# Design review: a minibinder for ribulose-phosphate 3-epimerase

A phenylalanine on a strand marks this site on bacterial ribulose-phosphate 3-epimerase, with other aromatic side chains around it and charged loops alongside. The binder is a helical protein of 69 residues.

Target sequence: MYVAPSLLSANFLNLEKDIKEIHEAGADLLHIDVMDGYFVPNFTFGPCVLENICKISPIPLDVHLMVNDVSKFVEFFKPLKPKFISFHVEIEKHPIRICEDLKKNGIHPAIVLNPHTPVSNIEHLLEFVDMVLLMSVNPGFGGQKFLPLVYQKIRTLREMIDKKNLKVFIEVDGGINGLNAPDLDEAGADILVAGNYIFSSQDYKTAINSLKCEF

Starting binder sequence: MSLLEQARRYLTPAHIAQLEAAQRSPDVYPRITRRQALRMIRKAGRELEAAGRPGEIEAAVARVLRLLQ

In silico complex, binder last:
Amino acid sequence: MYVAPSLLSANFLNLEKDIKEIHEAGADLLHIDVMDGYFVPNFTFGPCVLENICKISPIPLDVHLMVNDVSKFVEFFKPLKPKFISFHVEIEKHPIRICEDLKKNGIHPAIVLNPHTPVSNIEHLLEFVDMVLLMSVNPGFGGQKFLPLVYQKIRTLREMIDKKNLKVFIEVDGGINGLNAPDLDEAGADILVAGNYIFSSQDYKTAINSLKCEF
Amino acid sequence: MSLLEQARRYLTPAHIAQLEAAQRSPDVYPRITRRQALRMIRKAGRELEAAGRPGEIEAAVARVLRLLQ
């Protein structure tokens, strides 16, 4: 299992220290929640912040766009060459075009589903993406309770991916901890996003290792 | 049953040692992960058994494990 700590839960007064510490603790991705105040009732990281994070981060960036204008925000972050850019299918009318543009720019395209959105809605997108992010909470705020409905979504999506012989990661974000990580692993997740579980812990390495479900 | 347990019936002790010795790629999107390899092995093993071709499983597993190198 890959682990992607959510920087939203880090100490914003010392991001470099927190990024270094989660890297040493074995983080695989740095999850960046970009919120525009319109798609969600919160506002977070702009391109000037991410430019500085890119300069110091030893961890590849996993950019999650929670924004109404996907095309505009893709243009903001595309020059930074993050590892992944994910965007919500509930808002983007031309997801295939966005995915093709990202791939041409050396960025792994990904799509995001809110809890209520069925995985059948993305059946014809799977061949155009490298990752699907399944939200296990409503986007926009930390500290929400994990929604167990995501387990069946993971299983259904895993079956769809495997039947088509596609290379697509399943990422899960929202209310993840050491208690639900084994069940997410069994259901077929590849990447777990966790914020407060990691950054509020006394030992980042122990928290991250509890999510890895290693072989 | 875990993914490893489901795939284990198609693996020799040598295959298991090769999986355990495989180093994680520094690339988060590698050609193949150990988890992806186990899924491919499970699928190939099930398909070859259903086709009455279990003698081909070892060669199919060897092809998948070369992707981890």

Every structure and binding effect described here is a computational prediction, not a measurement.

That phenylalanine is the target's F169, and at the start Y29 and T33 of the binder's third helix lie against it. On the same helix, R35 and R39 form salt bridges with target D185 and D190. Binder L4, L19 and E20, from the first two helices, gather around target F215. Each candidate is made from the template, meaning the best design so far.

## R35→H + M40→R + L67→F

With R35→H + M40→R + L67→F, the binder likely ranks far above the starting template. On helix 3, position 35 trades its salt bridge with target D185 for ring contact with target Y2. M40 has no steady partner, whereas R40 pairs with target D162 and hydrogen bonds to target N165 and the L166 backbone, despite lying near target R158. On helix 4, previously idle position 67 now lies along the target's N165–K167 loop.

The binder shifts, and its first two helices leave target F215. A better grip on the loop plausibly explains the gain, though no single mutation can take the credit. This becomes the template.

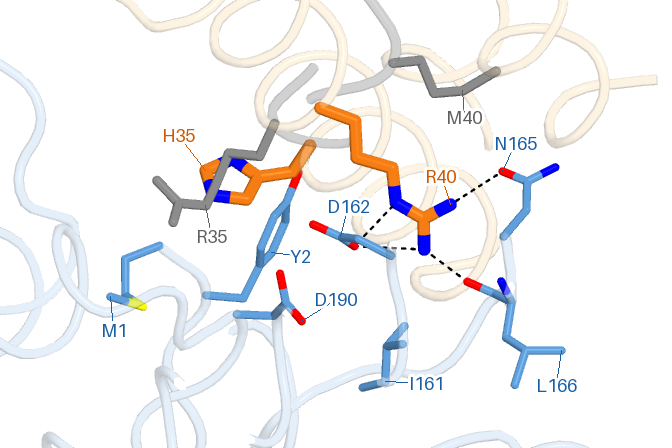
R35→H and M40→R, with old side chains gray, new ones orange and target residues, including Y2, D162, N165 and L166, blue. Here and below, any dashes link polar atoms that lie close in one sampled model; the text follows the consensus of the predictions, so the two can differ.

## R34→A + E47→R

Predicted engagement of the target by the R34→A + E47→R candidate intensifies. Neither helix 3 position touches the target steadily before or after, so direct contacts do not explain the gain. Elsewhere, binder R63 acquires hydrogen bonds with target N165 and the K163 backbone. Both mutations carry forward.

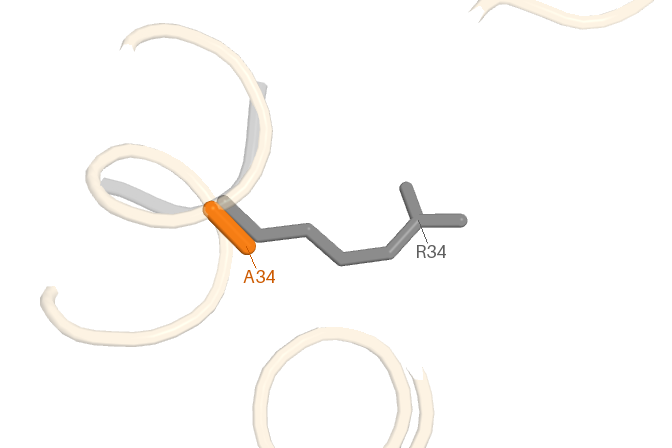
R34→A, with no target residue near enough to be drawn.

## R39→F + R40→E + F67→R

For R39→F + R40→E + F67→R, the predicted call is reduced binding. F39 rests against target R158 and E186–G188 but cannot keep arginine's salt bridge with target D185. E40 sets a negative charge beside target D162 and loses the hydrogen bonds to the loop, while R67 hydrogen bonds to target N165. New salt bridges elsewhere apparently fail to compensate, and the template stays.

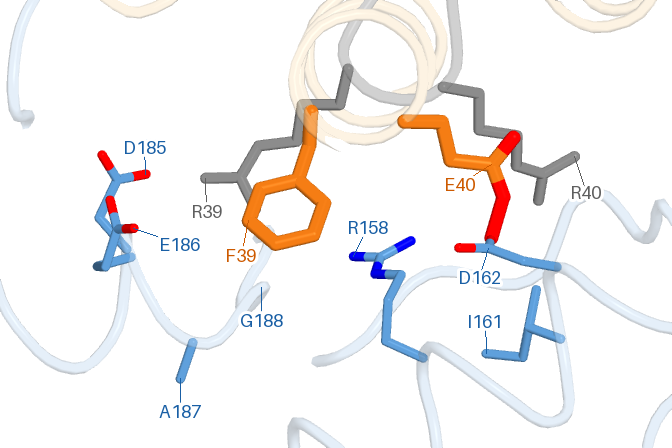
R39→F and R40→E beside target R158, D162, D185 and G188.

## V28→P + Y29→R + R40→E

When it comes to V28→P + Y29→R + R40→E, modelled binding gets far worse. The binder cannot be placed reliably, so there are no new contacts to interpret. In the template, V28 touches target P60, Y29 sits in the aromatic patch and R40 pairs with target D162. Unfavorable charges at the last two positions are a possible cause. The candidate is dropped.

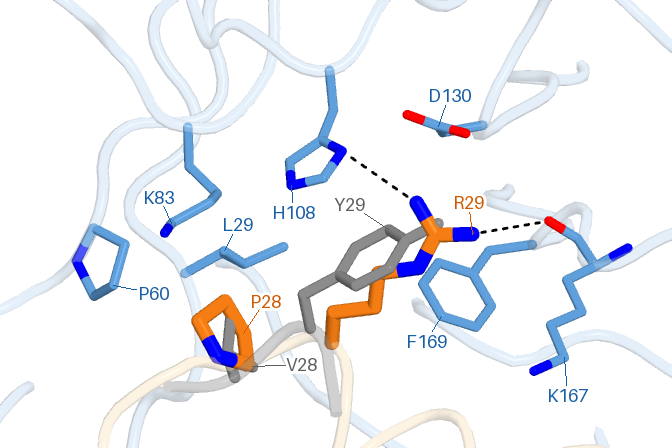
Y29→R and V28→P with target P60, H108, K167 and F169.

## Q36→L

Assuming the binder acquires Q36→L, the complex is expected to be more stable. The glutamine, on helix 3, hydrogen bonds to the backbone of target V168. Leucine gives up that bond and settles against target K167 and F169. A nonpolar side chain probably suits the phenyl ring and the lysine's hydrocarbon stem better than an amide does. As the only mutation, it earns the credit and enters the template.

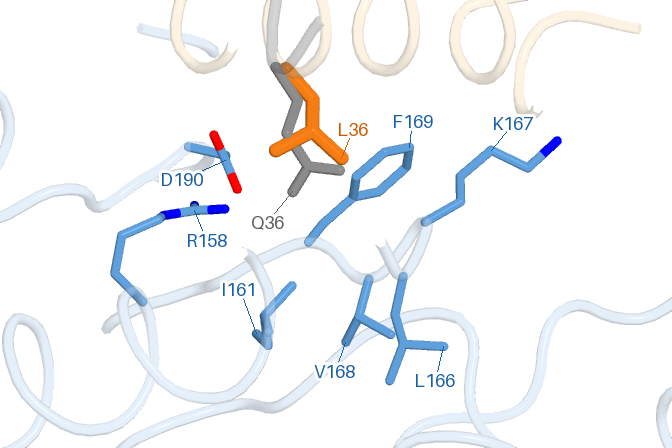
Q36→L near target K167, V168 and F169.

## H35→W

With H35→W, the binder likely ranks alongside the template. Tryptophan keeps the contact with target Y2 and extends to target M1 and D190. The extra surface brings no computed advantage, suggesting that more bulk is of little use here. H35 remains.

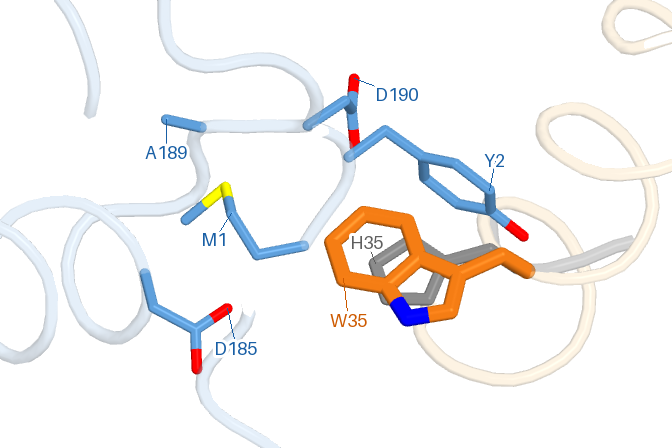
H35→W beside target M1, Y2 and D190.

## Y29→E + F67→W

Computed engagement by the Y29→E + F67→W candidate is essentially unchanged. Y29 touches target F84, H108, D130, K167 and F169. Glutamate covers less, retaining target H108 and F169, but forms a salt bridge with target K167. W67 leans on target L166 and K167 without the former backbone hydrogen bond. The charge pair may offset the lost packing, and the template stands.

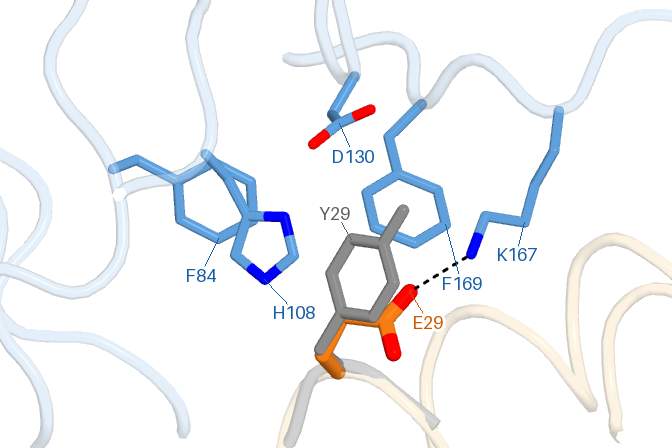
Y29→E among target F84, H108, K167 and F169.

## R40→E + F67→I

The prediction for R40→E + F67→I is sharply reduced binding. I67 keeps the backbone hydrogen bond to target K167, though not the packing against it. E40 loses arginine's hydrogen bonds to target N165 and L166 and faces target D162 with a like charge. Turning attraction into repulsion is the likelier cause, although the mutations are not separated. Neither is kept.

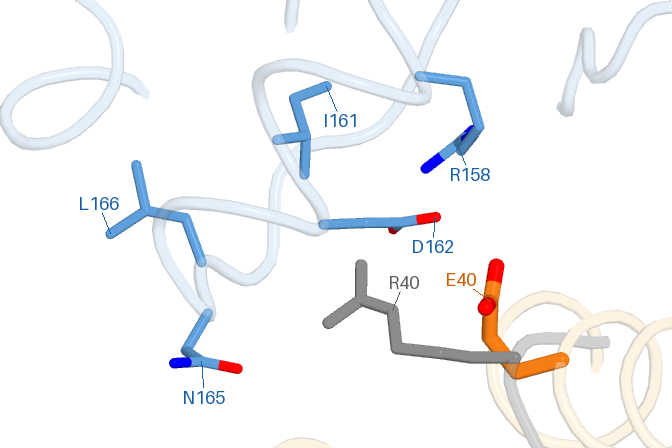
R40→E with target R158, D162, N165 and L166.

## Y29→M + R31→V + K43→R

As for Y29→M + R31→V + K43→R, predicted binding gets much worse. M29 still meets the target's aromatic patch but no longer reaches its D130 or K167. V31 touches target Y2 without the backbone hydrogen bond that R31 makes, while R43 preserves the salt bridge with target D162. Binder I32 also loses contact with target I191. These losses may add up, but none can be singled out, and the template is retained.

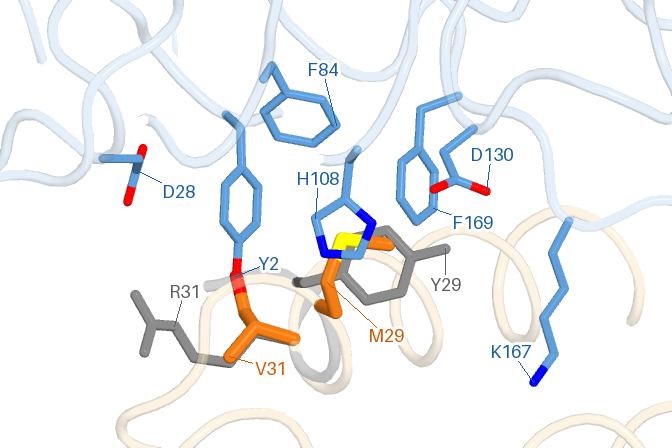
Y29→M and R31→V near target Y2, F84, H108 and F169.

## Y29→R + V64→Y

If the binder takes on Y29→R + V64→Y, the complex is predicted to be far less stable. Position 64, on helix 4, only grazes target N165 with either side chain. R29 lies in the aromatic patch and hydrogen bonds to target H108, but brings a positive charge close to target K167. That repulsion is the more plausible cause. The candidate is set aside.

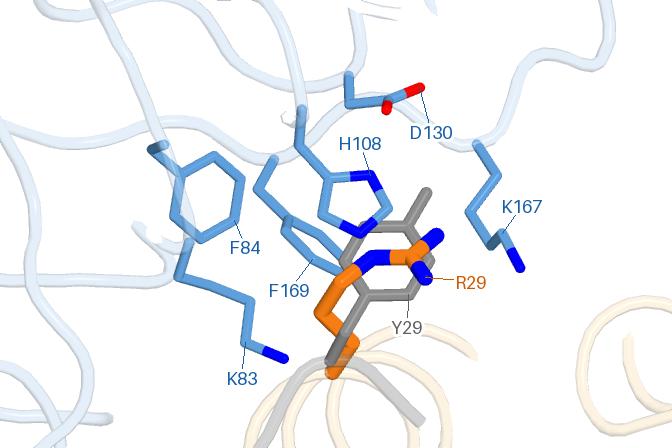
Y29→R beside target F84, H108, K167 and F169.

## H35→W + R40→E + F67→A

With H35→W + R40→E + F67→A, the binder likely ranks far below the template. No dependable arrangement of the complex emerges. Since W35 alone is about neutral, suspicion falls on the charge reversal at 40 and the loss of the ring at 67, two positions that hold the target's N165–K167 loop in the template. Nothing carries forward.

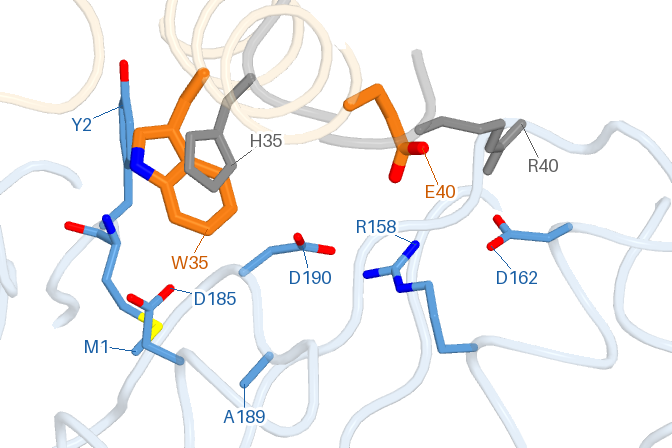
H35→W and R40→E with target Y2, R158, D162 and D190.

## I32→Y + L36→Q + R63→A

Modelled engagement by the I32→Y + L36→Q + R63→A candidate wanes markedly. On helix 3, I32 fits against target Y2, F169 and I191, and tyrosine keeps those neighbors while adding target L29. Q36 touches target F169 but not K167, and A63 lets go of target N165.

Binder Y29 and T33 lose contacts too, so the bulkier Y32 may unseat the helix. Undoing the favorable leucine at 36 probably contributes. The template stays.

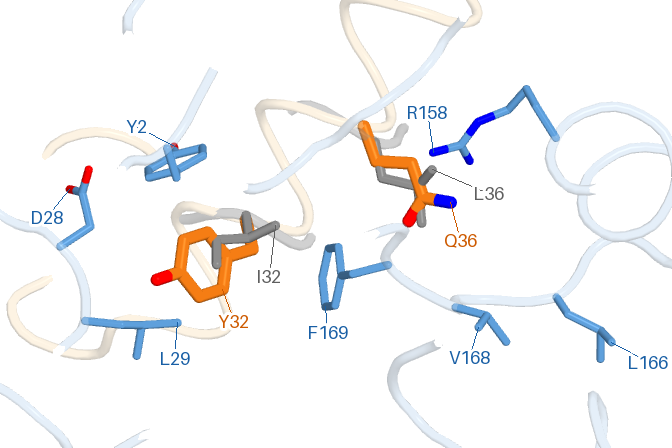
I32→Y and L36→Q near target Y2, L29, V168 and F169.

## Y29→R

For Y29→R alone, the predicted call is greatly reduced binding. Arginine again touches target F84, H108 and F169 and hydrogen bonds to the histidine, yet it sits against target K83 and near target K167. This mutation is enough for a large loss and is not kept. The apparent tolerance of glutamate here points to positive charge among lysines, more than loss of the ring, as the problem.

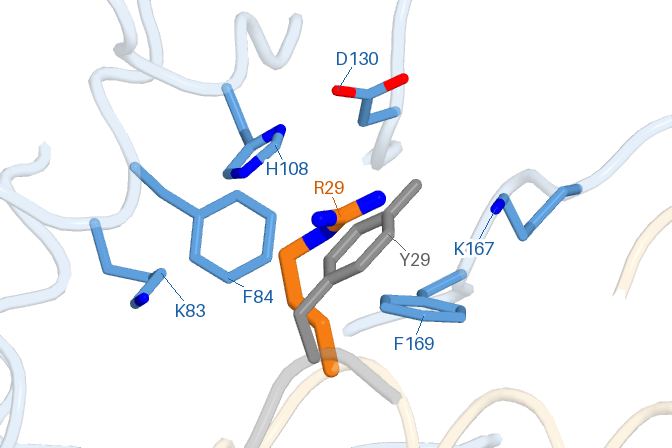
Y29→R among target K83, F84, H108, K167 and F169.

## Y29→V + F67→N

When it comes to Y29→V + F67→N, computed binding stays about where it is. Valine, though small, reaches target K83, F84, H108 and F169. N67 exchanges the contacts with target K167 for one with target N165. Neither position seems to require an aromatic ring, at least in this pairing. The template keeps Y29 and F67.

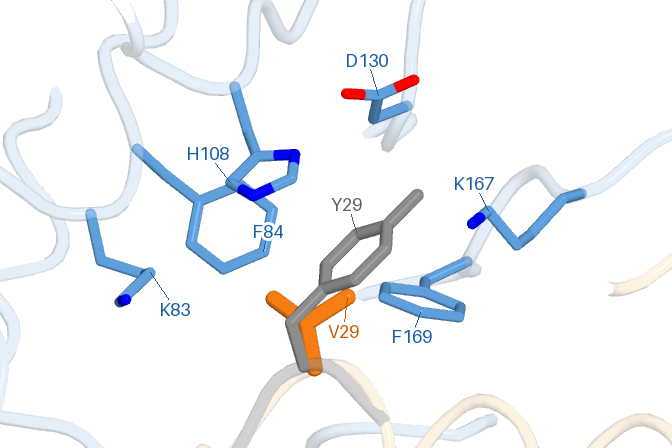
Y29→V with target K83, F84, H108 and F169.

## K43→E

Assuming the binder acquires K43→E, the complex is expected to be about as stable as before. K43, on helix 3, forms a salt bridge with target D162, whereas glutamate finds no lasting partner. That bridge appears dispensable, perhaps because binder R40 already pairs with the same aspartate. K43 is retained.

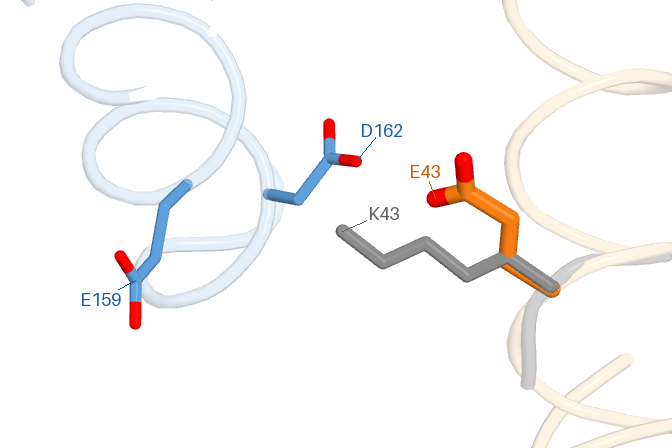
K43→E near target E159 and D162.

## H35→Y + R40→A + F67→E

With H35→Y + R40→A + F67→E, the binder likely ranks far beneath the template. Y35 keeps target Y2 and adds contacts, including hydrogen bonds to target D185 and the M1 backbone. A40 loses all of arginine's interactions, and E67 leaves target K167 for N165. Alanine brings no repulsion, so simply removing R40 may be costly, although the other mutations could share the blame. The candidate is dropped.

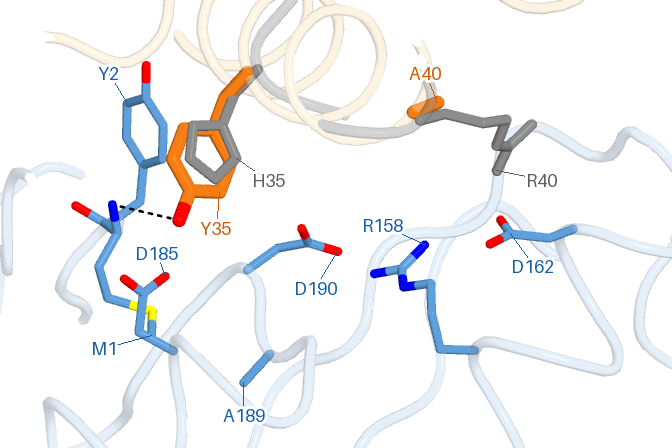
H35→Y and R40→A beside target M1, Y2, D162 and D185.

## H15→D + V28→P + A60→R

Predicted engagement by the H15→D + V28→P + A60→R candidate strengthens. Positions 15 and 60, on helices 2 and 4, make no steady target contact in either form. P28 keeps valine's contacts with target D28 and P60 but not K83, and binder R31 gains a salt bridge with target D28. Binder L36 releases target K167 while holding F169.

Proline often suits the start of a helix and may steady helix 3, but the contacts do not establish which mutation helps. All three join the template.

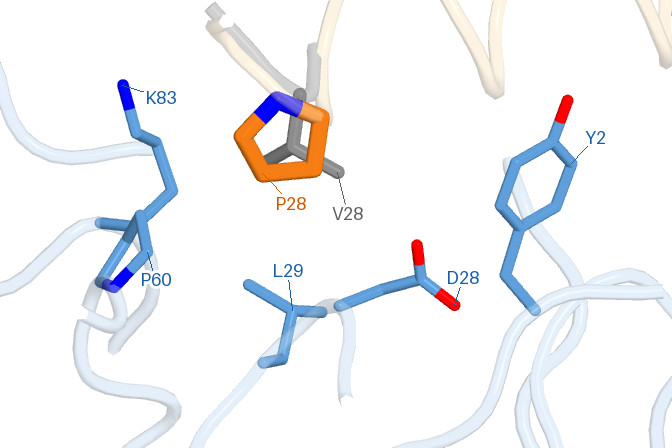
V28→P near target D28, P60 and K83.

## R63→K

The prediction for R63→K is no appreciable effect on binding. On helix 4, arginine only brushes target N165, while lysine rests against it more fully. The swap preserves a long, positive side chain, which may be why it matters little. R63 stays.

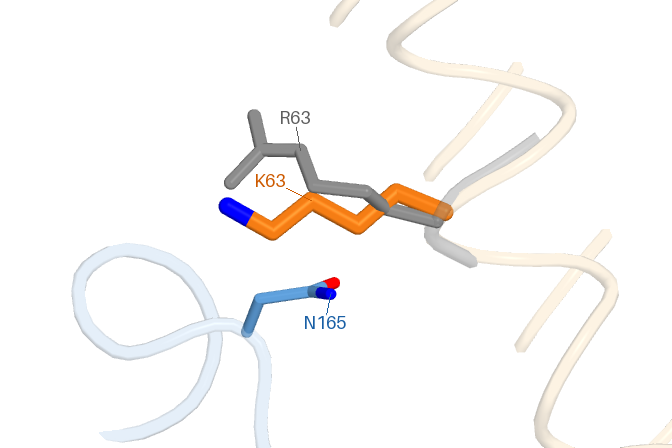
R63→K beside target N165.

## The final design

The best design is the template formed by H15→D + V28→P + A60→R, which also carries R34→A, R35→H, Q36→L, M40→R, E47→R and L67→F. It is predicted to bind far better than the start, and its interface is modelled with confidence.

Final binder sequence: MSLLEQARRYLTPADIAQLEAAQRSPDPYPRITAHLALRRIRKAGRRLEAAGRPGEIEARVARVLRFLQ

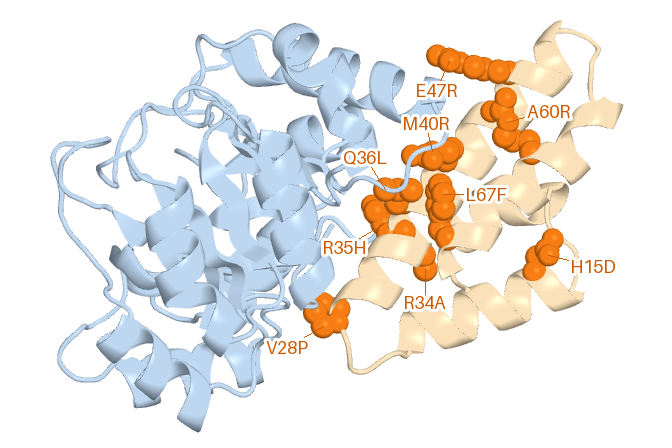
The whole final complex, with the target pale blue, the binder pale orange and side chains that differ from the start as orange spheres.

## What this target wants

The predictions favor a helix that lays nonpolar side chains across the target's strands: binder I32 against target Y2, F169 and I191, and binder L36 against target F169. Leucine over glutamine at 36 is the only gain traced to a single mutation. Position 29 covers target F84, H108 and F169 with tyrosine, although valine and glutamate appear acceptable when paired with changes at 67. Proline fits at 28, against target D28 and P60.

Beside this patch, the predictions favor arginine at 40, joining target D162, N165 and the L166 backbone. Every candidate that replaces it fares worse, though always with other mutations present. Binder R39 pairs with target D185 and binder R31 with target Y2 and D28, and both are worth keeping on thinner evidence. Binder F67 lines the target's N165–K167 loop but seems replaceable by tryptophan or asparagine, and the single swaps at 35, 43 and 63 change little.

The predictions disfavor arginine at 29 most clearly, followed by glutamate or alanine at 40 and, more tentatively, a bulky ring at 32. Added contacts alone are a poor guide to predicted binding, especially when they bring like charges together.